Designing an antibody Fv against a FeoA-like domain protein

The target is a ferrous iron transporter FeoA-like domain-containing protein from Sutterellaceae, or possibly one domain of it: MIMKKTMSRIHPLTESDLMTNVTVVRMKLDVSEQEKLSQLGLHQGGTIRVLQRALNEPLLLAIGDARIGVNYETAQKIFVY

The starting Fv is: VH: QVQLQESGPGLVKPSETLSLTCTVSGFSVSDDYWHWVRQAPGKGLEWLGVIFLKGDIFYNTPFTSRLTISVDTSKNQFSLKLSSVTAADTAVYYCARHGSYALAHWGQGTLVTVSS VL: EIVLTQSPDFQSVTPKEKVTITCRASQSVLNLLHWYQQKPDQSPKLLIKHASTLQSGIPSRFSGSGSGTDFTLTINSLEAEDAATYYCQQSYVLPFTFGQGTKLEIK

This is the structural model for those sequences.
């Protein structure tokens, strides 16, 4: 379990430290998009980590035991602290 | 206080497998991300890969076919195996603990020489 | 991968002078750029994290600045014990990468 968190400000998920727990504040996405992500375990108030980021590629997220890919453009609209 | 210590053979023959273990004290190996970094003599630092338990394992691109990083929670250790070594793999190998955002704790390093 | 290019490769400096070392990233790494000091036959030591945050136990003569692609490590009033090789490292994307190093010697 990764317990460490630096001083936090609300920021887009694409700017998070790798391998560091962050908490979802809001998603500036359509309701249908948010529901699809919620079915994968990504929702407001949830704790997630960015495991891998590569230019022009989806971000790899850890959500509990689950690992999901989220397009960079979508991740820019997910705000965490 | 967290301490990391690399161990393993200092000499490996070409084409064989380099195998190293990092013993962690003062902290549980289950509770963080653990890295391997190497440095060829007179050269810079090269990141090899990272592991969190058995689930999150990432290798630097040149090493994806030859490198295995693993964790032994019962011994509080993590390990590196690099197969099919050549002289280019001669280096000091460091284990390191991921802090919140940087590599804050390093082992002392161990020199591994690949030679006939 | 993100290439980090340091300048200069080597610098010989008189004690008590100010030293500036630069690191340029091939693309933005935000502030996810860190500085390490490595003395001969020793492991690297973290000096600066997140571009400008001084690691605990590091003397205040060390400071860092920059964001995006251009970063600077500064040593105000160099001491003899600061002779070392200095590396920048980015943690914005995998693989983590290091600059080629800047070797600092005392005249």
């Amino acid at each position: 379990m990764i317990m460490k968190k630096t001083m936090s400000r609300i920021h887009p998920l694409t700017e998070s430290d790798l391998m560091t727990n962050v908490t979802v504040v809001r998603m500036k996405l359509d309701v249908s998009e948010q529901e699809k992500l919620s079915q994968l375990g990504l929702h407001q108030g949830g704790t997630i980590r960015v495991l891998q980021r590569a230019l022009n590629e989806p971000l790899l997220l850890a959500i509990g035991d689950a690992r999901i890919g989220v397009n960079y453009e979508t991740a820019q609209k997910i705000f965490v602290y | 206080q967290v301490q990391l210590q690399e161990s393993g053979p200092g000499l490996v023959k070409p084409s064989e497998t380099l195998s190293l273990t990092c013993t962690v004290s003062g902290f549980s190996v289950s509770d963080d991300y653990w890295h391997w970094v190497r440095q060829a003599p007179g050269k810079g630092l090269e990141w090899l890969g990272v592991i969190f338990l058995k689930g999150d394992i990432f290798y630097n691109t040149p090493f994806t076919s030859r490198l295995t990083i693993s964790v032994d929670t019962s011994k509080n250790q993590f390990s590196l195996k690099l197969s099919s070594v050549t002289a280019a793999d001669t280096a000091v190998y460091y284990c390191a603990r991921h802090g919140s955002y940087a590599l804050a704790h390093w082992g002392q390093g161990t020199l591994v020489t690949v030679s006939s | 991968e993100i290439v980090l290019t340091q300048s200069p490769d080597f610098q010989s400096v008189t004690p008590k002078e100010k030293v500036t070392i630069t690191c340029r990233a091939s693309q933005s790494v935000l502030n996810l750029l860190h500085w390490y000091q490595q003395k001969p036959d020793q492991s690297p030591k973290l000096l600066i994290k997140h571009a400008s945050t001084l690691q605990s136990g590091i003397p205040s003569r060390f400071s860092g600045s920059g964001s995006g692609t251009d970063f600077t490590l500064t040593i105000n009033s160099l001491e003899a014990e600061d002779a070392a090789t200095y590396y920048c490292q980015q943690s914005y994307v995998l693989p983590f990468t290091f600059g080629q190093g800047t070797k600092l010697e005392i005249k």

The site has a hydrophobic patch, made of target L18, M19, L51 and L60, along with acidic E15 and D17, basic R49, R53 and R67, and the N-terminal loop. At the start, the heavy chain covers most of the patch, while the light chain meets target L18, M19, R53 and the acids. Binder residues are marked heavy or light, and numbering runs sequentially along each chain.

All structures and binding outcomes here are computed, and none has been checked by experiment. Each step alters the reference, meaning the best design so far.

1. What does heavy R97→F do, given that the arginine only grazes target K4? The substitution is predicted to weaken binding and is dropped. The variant has no reliable pose, and so faint an original contact does little to explain the loss.

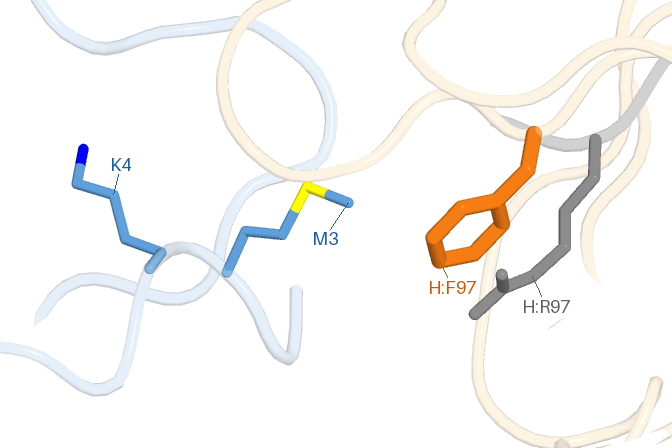
Heavy R97→F is shown near target M3 and K4, with the old side chain gray, the new one orange and target residues blue. Dashes in these pictures mark polar contacts in a single prediction; the description keeps to bonds found in a majority of the models.

2. Light Y92 and V93 lie against target R53, the tyrosine also hydrogen-bonding through its backbone, while light L94 touches target L18 and M19. What follows from light Y92→D, V93→L and L94→N? Predicted binding weakens sharply, and the reference stays. The new contacts are uncertain, but replacing a ring and a leucine with small polar groups may sacrifice packing.

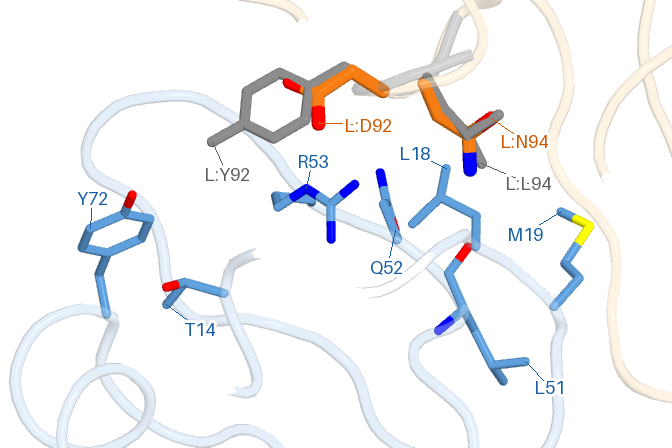
Light Y92→D and L94→N are overlaid on the reference pose, near target L18, M19 and R53.

3. Heavy D32 brushes target K4, heavy Y33 touches target M19 and L51 and hydrogen-bonds to R49, and heavy D56 touches target L51 and forms a salt bridge with R67. How do heavy D32→F, Y33→K and D56→I fare? Together they are predicted to weaken binding greatly and are discarded. No dependable pose emerges. One possible cost is putting lysine's charge beside an arginine and a hydrophobic patch.

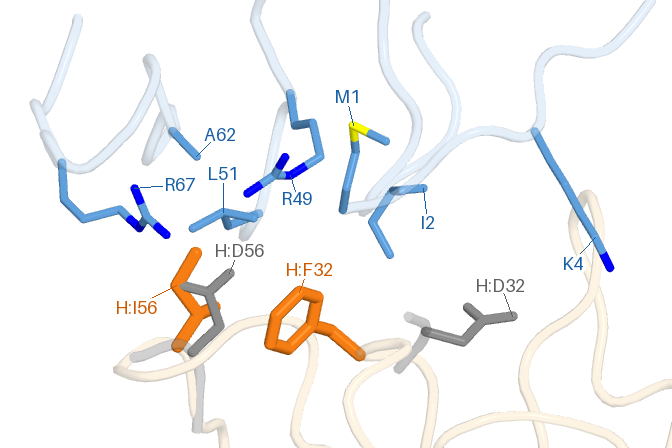
Heavy D56→I and D32→F are overlaid on the reference pose, with target K4, L51 and R67.

4. What about light Y92→R alone, where the tyrosine rests on target R53 and bonds to it through the backbone? A large weakening of binding is predicted, so tyrosine stays. The Fv cannot be placed with confidence. An aromatic ring plausibly suits the flat, charged end of target R53, which another arginine would repel.

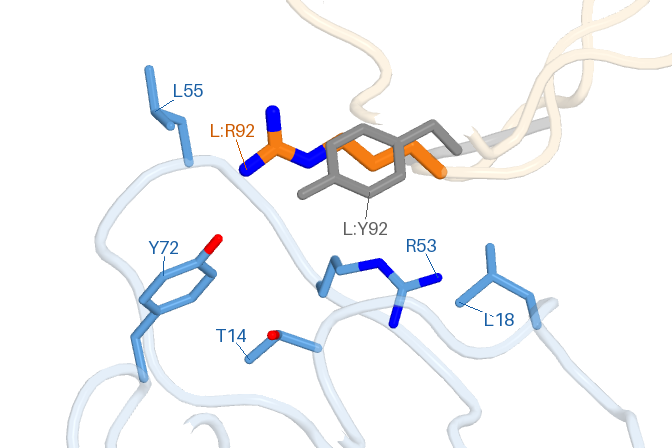
Light Y92→R appears with target L18, R53 and L55.

5. Heavy S30 has no lasting target contact, heavy D56 meets target L51 and R67, and light V93 leans on target R53. What comes of heavy S30→V and D56→W with light V93→D? This set is predicted to weaken binding severely and is rejected. Without a trustworthy pose, the effect of tryptophan's bulk cannot be separated from the other changes.

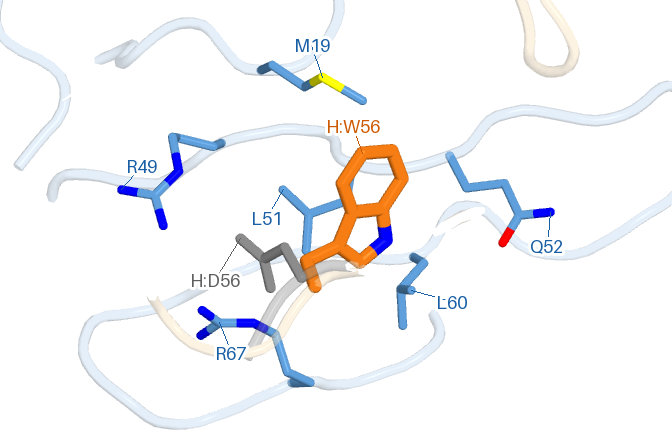
Heavy D56→W is overlaid on the reference pose, among target L51, Q52, L60 and R67.

6. Heavy Y33 covers target M19 and L51 and hydrogen-bonds to R49. How does heavy Y33→W compare? It weakens predicted binding, and tyrosine is retained. Tryptophan reaches the same hydrophobic residues but lacks the hydrogen bond. Heavy D56 also loses target L51, and heavy F58 loses target M19, suggesting that both tyrosine's hydroxyl and its size matter.

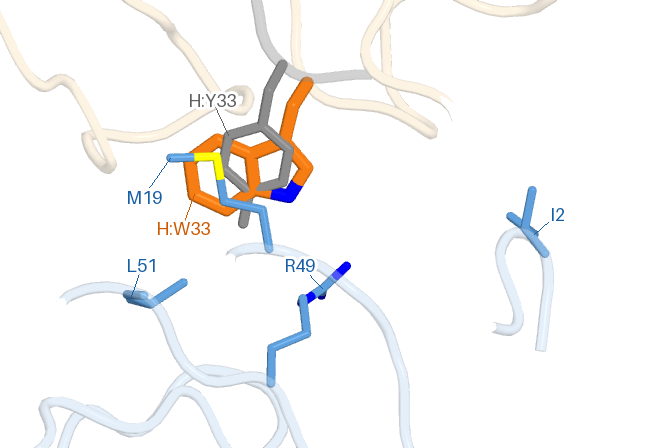
Heavy Y33→W is drawn beside target M19, R49 and L51.

7. Heavy D32 skims target K4, heavy V50 touches target M19, and the backbone of heavy S100 hydrogen-bonds to target T20. What happens with heavy D32→K, V50→W and S100→H? Binding is predicted to weaken greatly, leaving the reference in place. The pose is unresolved, though charge repulsion near target K4 or crowding at M19 could contribute.

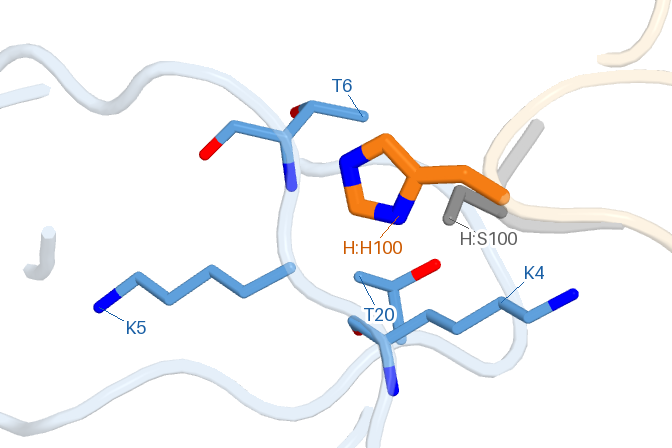
Heavy S100→H is overlaid on the reference pose, near target K4, K5, T6 and T20.

8. What does heavy S100→V do by itself, at the position whose backbone bonds to target T20? It is predicted to strengthen binding, and the variant becomes the reference. Valine rests against target K4 in place of the earlier bond. Its compact nonpolar side chain probably suits the hydrocarbon stretch of that lysine.

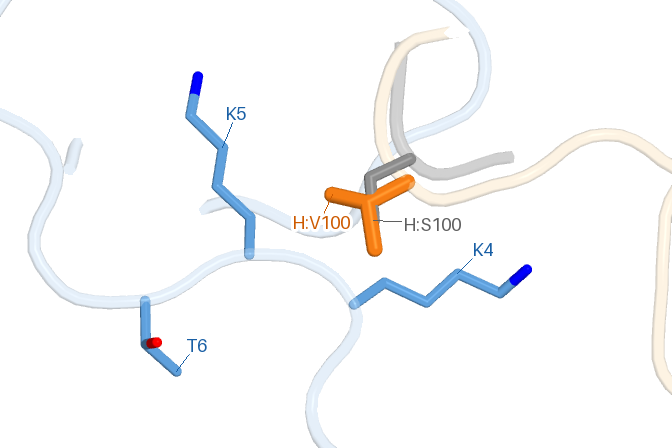
Heavy S100→V appears beside target K4, K5 and T6.

9. Heavy F52 has a glancing contact with target R49, as light S91 does with target L18 and R53, while heavy D56 engages target L51 and R67. What is the effect of heavy F52→Y and D56→Q with light S91→F? They weaken predicted binding markedly and are not kept. No clear pose results. The larger side chains may lack room, but no single cause is isolated.

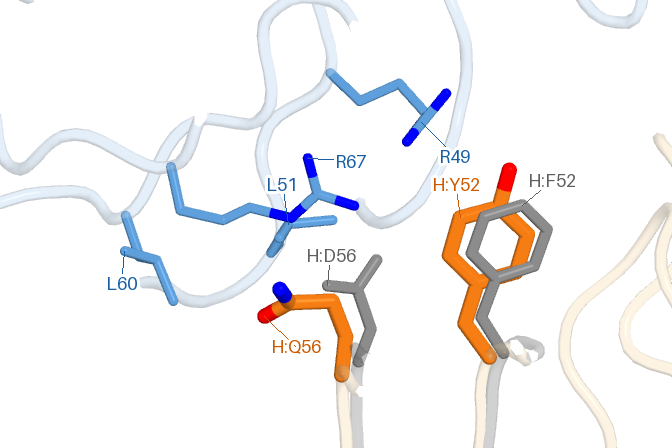
Heavy D56→Q and F52→Y are overlaid on the reference pose, with target R49, L51, L60 and R67.

10. How does heavy F52→E fare, where phenylalanine only just reaches target R49? The prediction is a steep weakening of binding, so phenylalanine remains. Although glutamate could in principle pair with arginine, no reliable complex emerges. The ring may support the shape of the binding loops.

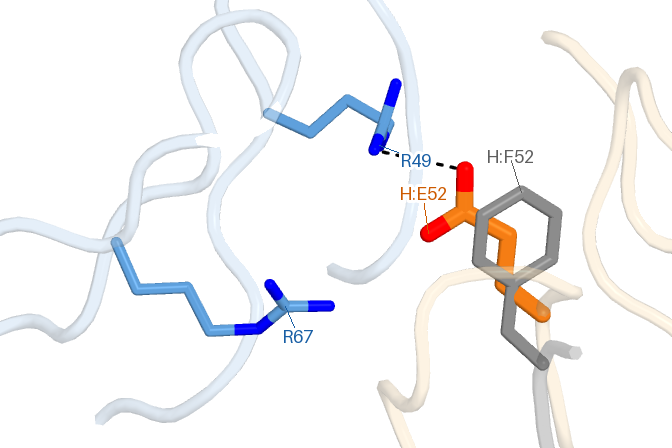
Heavy F52→E is shown with target R49 and R67.

11. Heavy D56 touches target L51 and pairs with R67, light L32 lies against target D17, and light Y92 holds target R53. What do heavy D56→Y, light L32→K and light Y92→F bring? They are predicted to strengthen binding, and all enter the reference. Heavy Y56 keeps target L51 and trades the salt bridge for a hydrogen bond to Q52. Light K32 forms a salt bridge with target D17 and bonds to the E15 backbone, while light F92 preserves the contacts with target R53. Heavy Y33 gains packing against target L51 and heavy G55 a backbone bond to target R67, though heavy F58 leaves the hydrophobic patch. Better polar matching is a likely reason, but the credit belongs to the set.

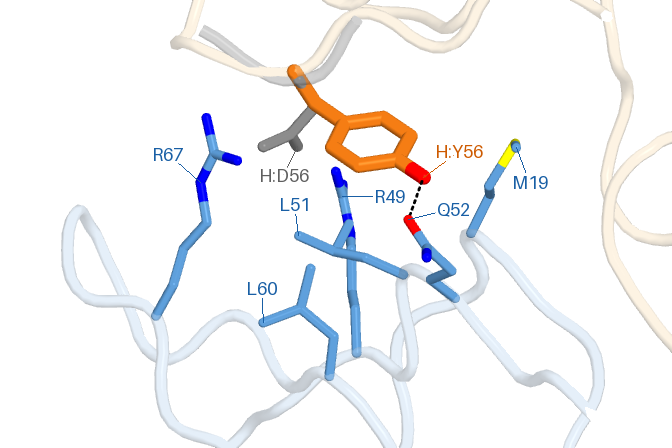
Heavy D56→Y sits among target L51, Q52, L60 and R67.

12. What changes with heavy I57→T, heavy A104→D and light Q55→E, all at positions without persistent target contact? Predicted binding is essentially unchanged, and the reference stands. The new residues make no lasting contact either. Heavy G55 loses its bond to target R67 and light Q27 its contact with target L55, apparently at little net cost.

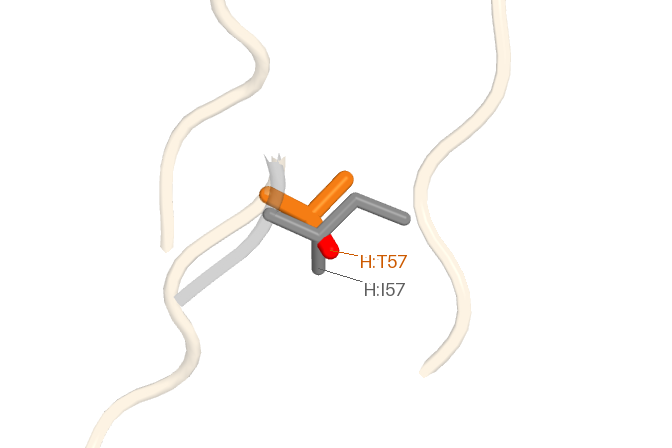
Heavy I57→T is shown with no target residue close enough to draw.

13. Heavy G55 bonds through its backbone to target R67, light H50 hydrogen-bonds to target D17, and light L94 touches target L18, M19 and Q52 and shares a backbone bond with R53. What results from heavy G55→R with light H50→E and L94→A? The combination is predicted to weaken binding drastically and is set aside. Its pose is uncertain, but glutamate may repel target D17, and alanine may leave the patch poorly covered.

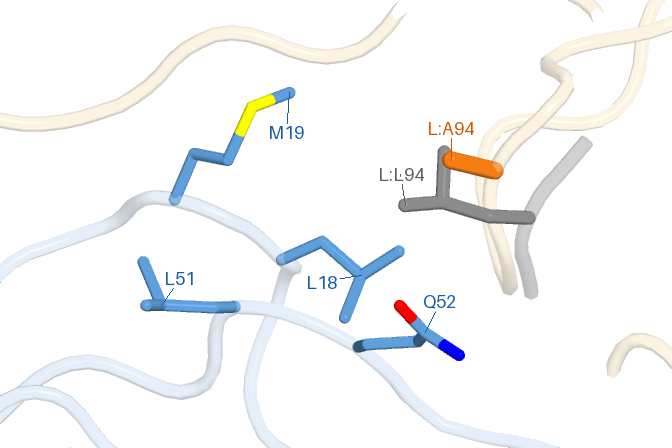
Light L94→A is drawn with target L18, M19, L51 and Q52.

14. What about heavy I57→T, L103→F and A104→D, where none of the old residues steadily touches the target? Binding is predicted to strengthen, making this the reference. The new side chains also lack steady contact, yet target K4 gains a salt bridge from heavy D32, a backbone bond from heavy H98 and packing from heavy V100. Heavy Y101 loses target D17. The effect seems indirect, perhaps a reshaping of CDR-H3. Comparison with step 12 points toward heavy F103, although that step also altered light Q55.

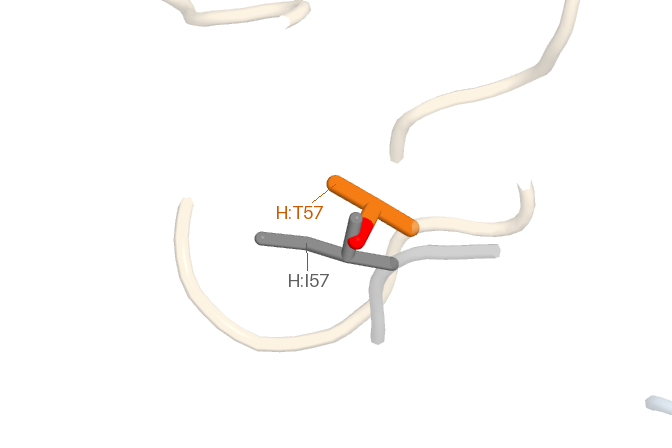
Heavy I57→T appears without target residues, as none lies near enough.

15. Heavy G55 now grazes target R67, heavy Y56 contacts target L51, Q52 and R67, and light K32 engages target E15 and D17. How do heavy G55→R and Y56→R with light K32→Y compare? They weaken predicted binding and are dropped. In a shifted pose, heavy R55 finds no steady partner, heavy R56 touches target L60, and light Y32 hydrogen-bonds to target E15 and D17 without a salt bridge. Heavy F52 gains contacts, but heavy D32 loses its salt bridge and heavy Y33 its bond to target R49. The lost polar pairings may outweigh the gains.

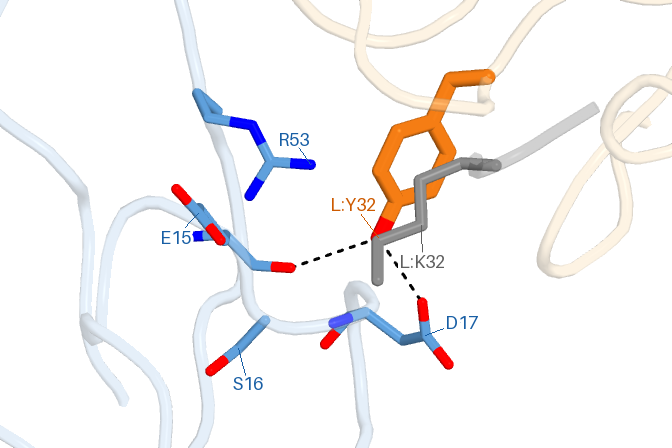
Light K32→Y is shown near target E15, S16, D17 and R53.

16. Heavy F52 has no consistent target contact in the reference. What does heavy F52→I do? It is predicted to weaken binding greatly, and the ring is kept. Isoleucine reaches target M19 and L51, and heavy Y56 gains target L60. However, heavy Y33 loses target L51, heavy H98 its bond to target K4, and heavy V100 its contact with target K5. As in step 10, phenylalanine may serve to position its neighbors.

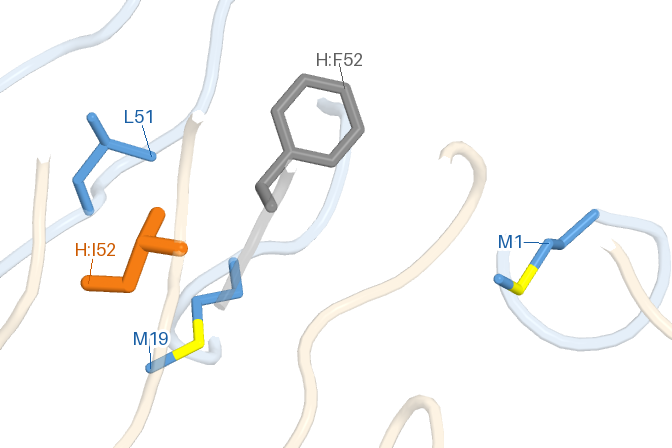
Heavy F52→I appears with target M1, M19 and L51.

17. The heavy H98 backbone bonds to target K4, light K32 holds target E15 and D17, and light F92 lies along target R53. What follows from heavy H98→G with light K32→I and F92→Y? Predicted binding weakens sharply, so the reference holds. No pose is well defined. Isoleucine cannot make the salt bridge and glycine may loosen the loop, whereas tyrosine was tolerated at light 92 earlier.

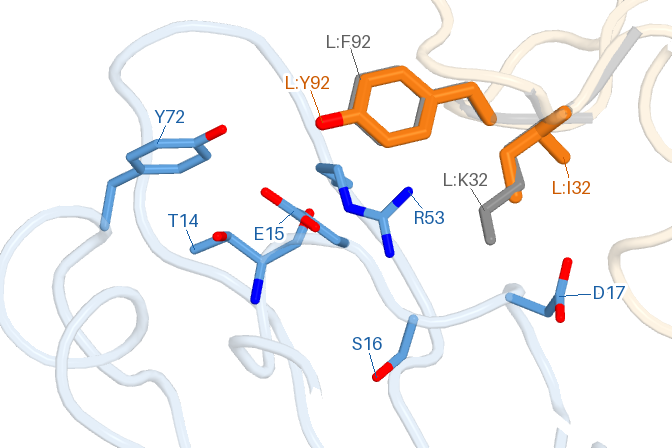
Light F92→Y and K32→I are overlaid on the reference pose, near target E15, D17 and R53.

18. Heavy Y56 spans target L51, Q52 and R67, heavy V100 lines target K4, K5 and T6, and light F92 meets target R53. What comes of heavy Y56→D and V100→R with light F92→Y? These substitutions are predicted to weaken binding and are not adopted. The pose moves, with heavy D56 pairing with target R67, heavy R100 touching target T20 and light Y92 retaining target R53. Light L94 gains contacts, but heavy V50 loses target M19, and heavy D32 and H98 lose their bonds to target K4. Arginine may be a poor match for this lysine-bearing loop.

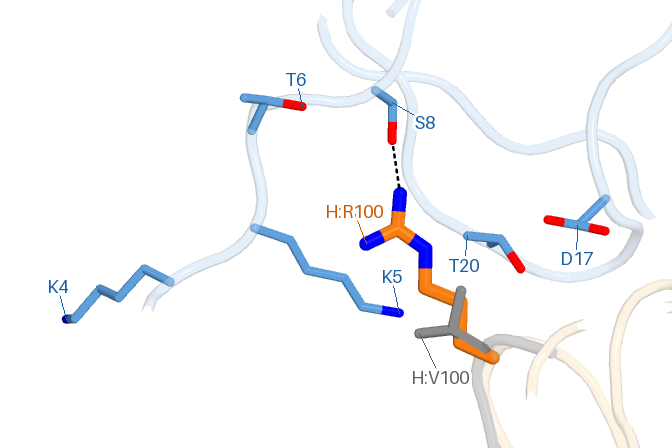
Heavy V100→R is drawn among target K4, K5, T6 and T20.

The best design comes from step 14 and is predicted to bind far more strongly than the start. It carries heavy D56→Y, I57→T, S100→V, L103→F and A104→D, with light L32→K and Y92→F.

Its sequence is: VH: QVQLQESGPGLVKPSETLSLTCTVSGFSVSDDYWHWVRQAPGKGLEWLGVIFLKGYTFYNTPFTSRLTISVDTSKNQFSLKLSSVTAADTAVYYCARHGVYAFDHWGQGTLVTVSS VL: EIVLTQSPDFQSVTPKEKVTITCRASQSVLNKLHWYQQKPDQSPKLLIKHASTLQSGIPSRFSGSGSGTDFTLTINSLEAEDAATYYCQQSFVLPFTFGQGTKLEIK

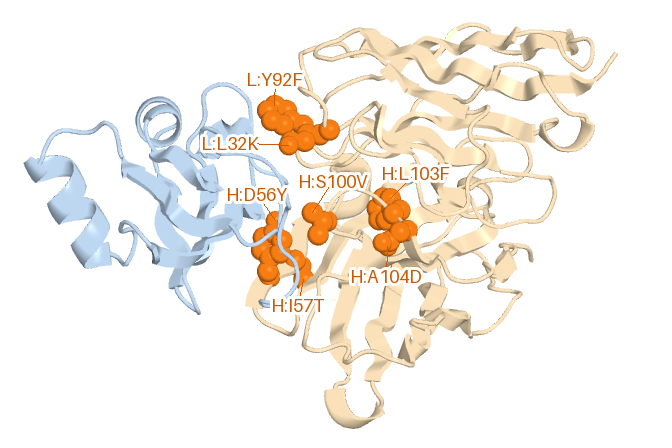
The whole final complex shows the target in pale blue, the binder in pale orange and side chains that differ from the start as orange spheres.

At the hydrophobic patch, the predictions favor tyrosines at heavy 33 and 56, which combine packing against target L51 with hydrogen bonds to R49 and Q52 respectively. Aliphatic heavy V50 and light L94 cover target M19, and the leucine also reaches L18. Target R53 is best served by an aromatic residue at light 92 beside light V93, and target D17 by lysine at light 32 with a hydrogen-bonding partner at light 50. Around target K4, the favored arrangement is an acid at heavy 32, the backbone of heavy H98 and a compact nonpolar residue at heavy 100, possibly supported by the set of heavy T57, F103 and D104.

The predictions argue against a charge at light 92, tryptophan at heavy 33, and replacing heavy F52 or R97 merely because they make little contact. Bulk at heavy 50, an acid at light 50, a small or polar residue at light 94 and removal of the lysine at light 32 also look unfavorable, though each appears only alongside other substitutions.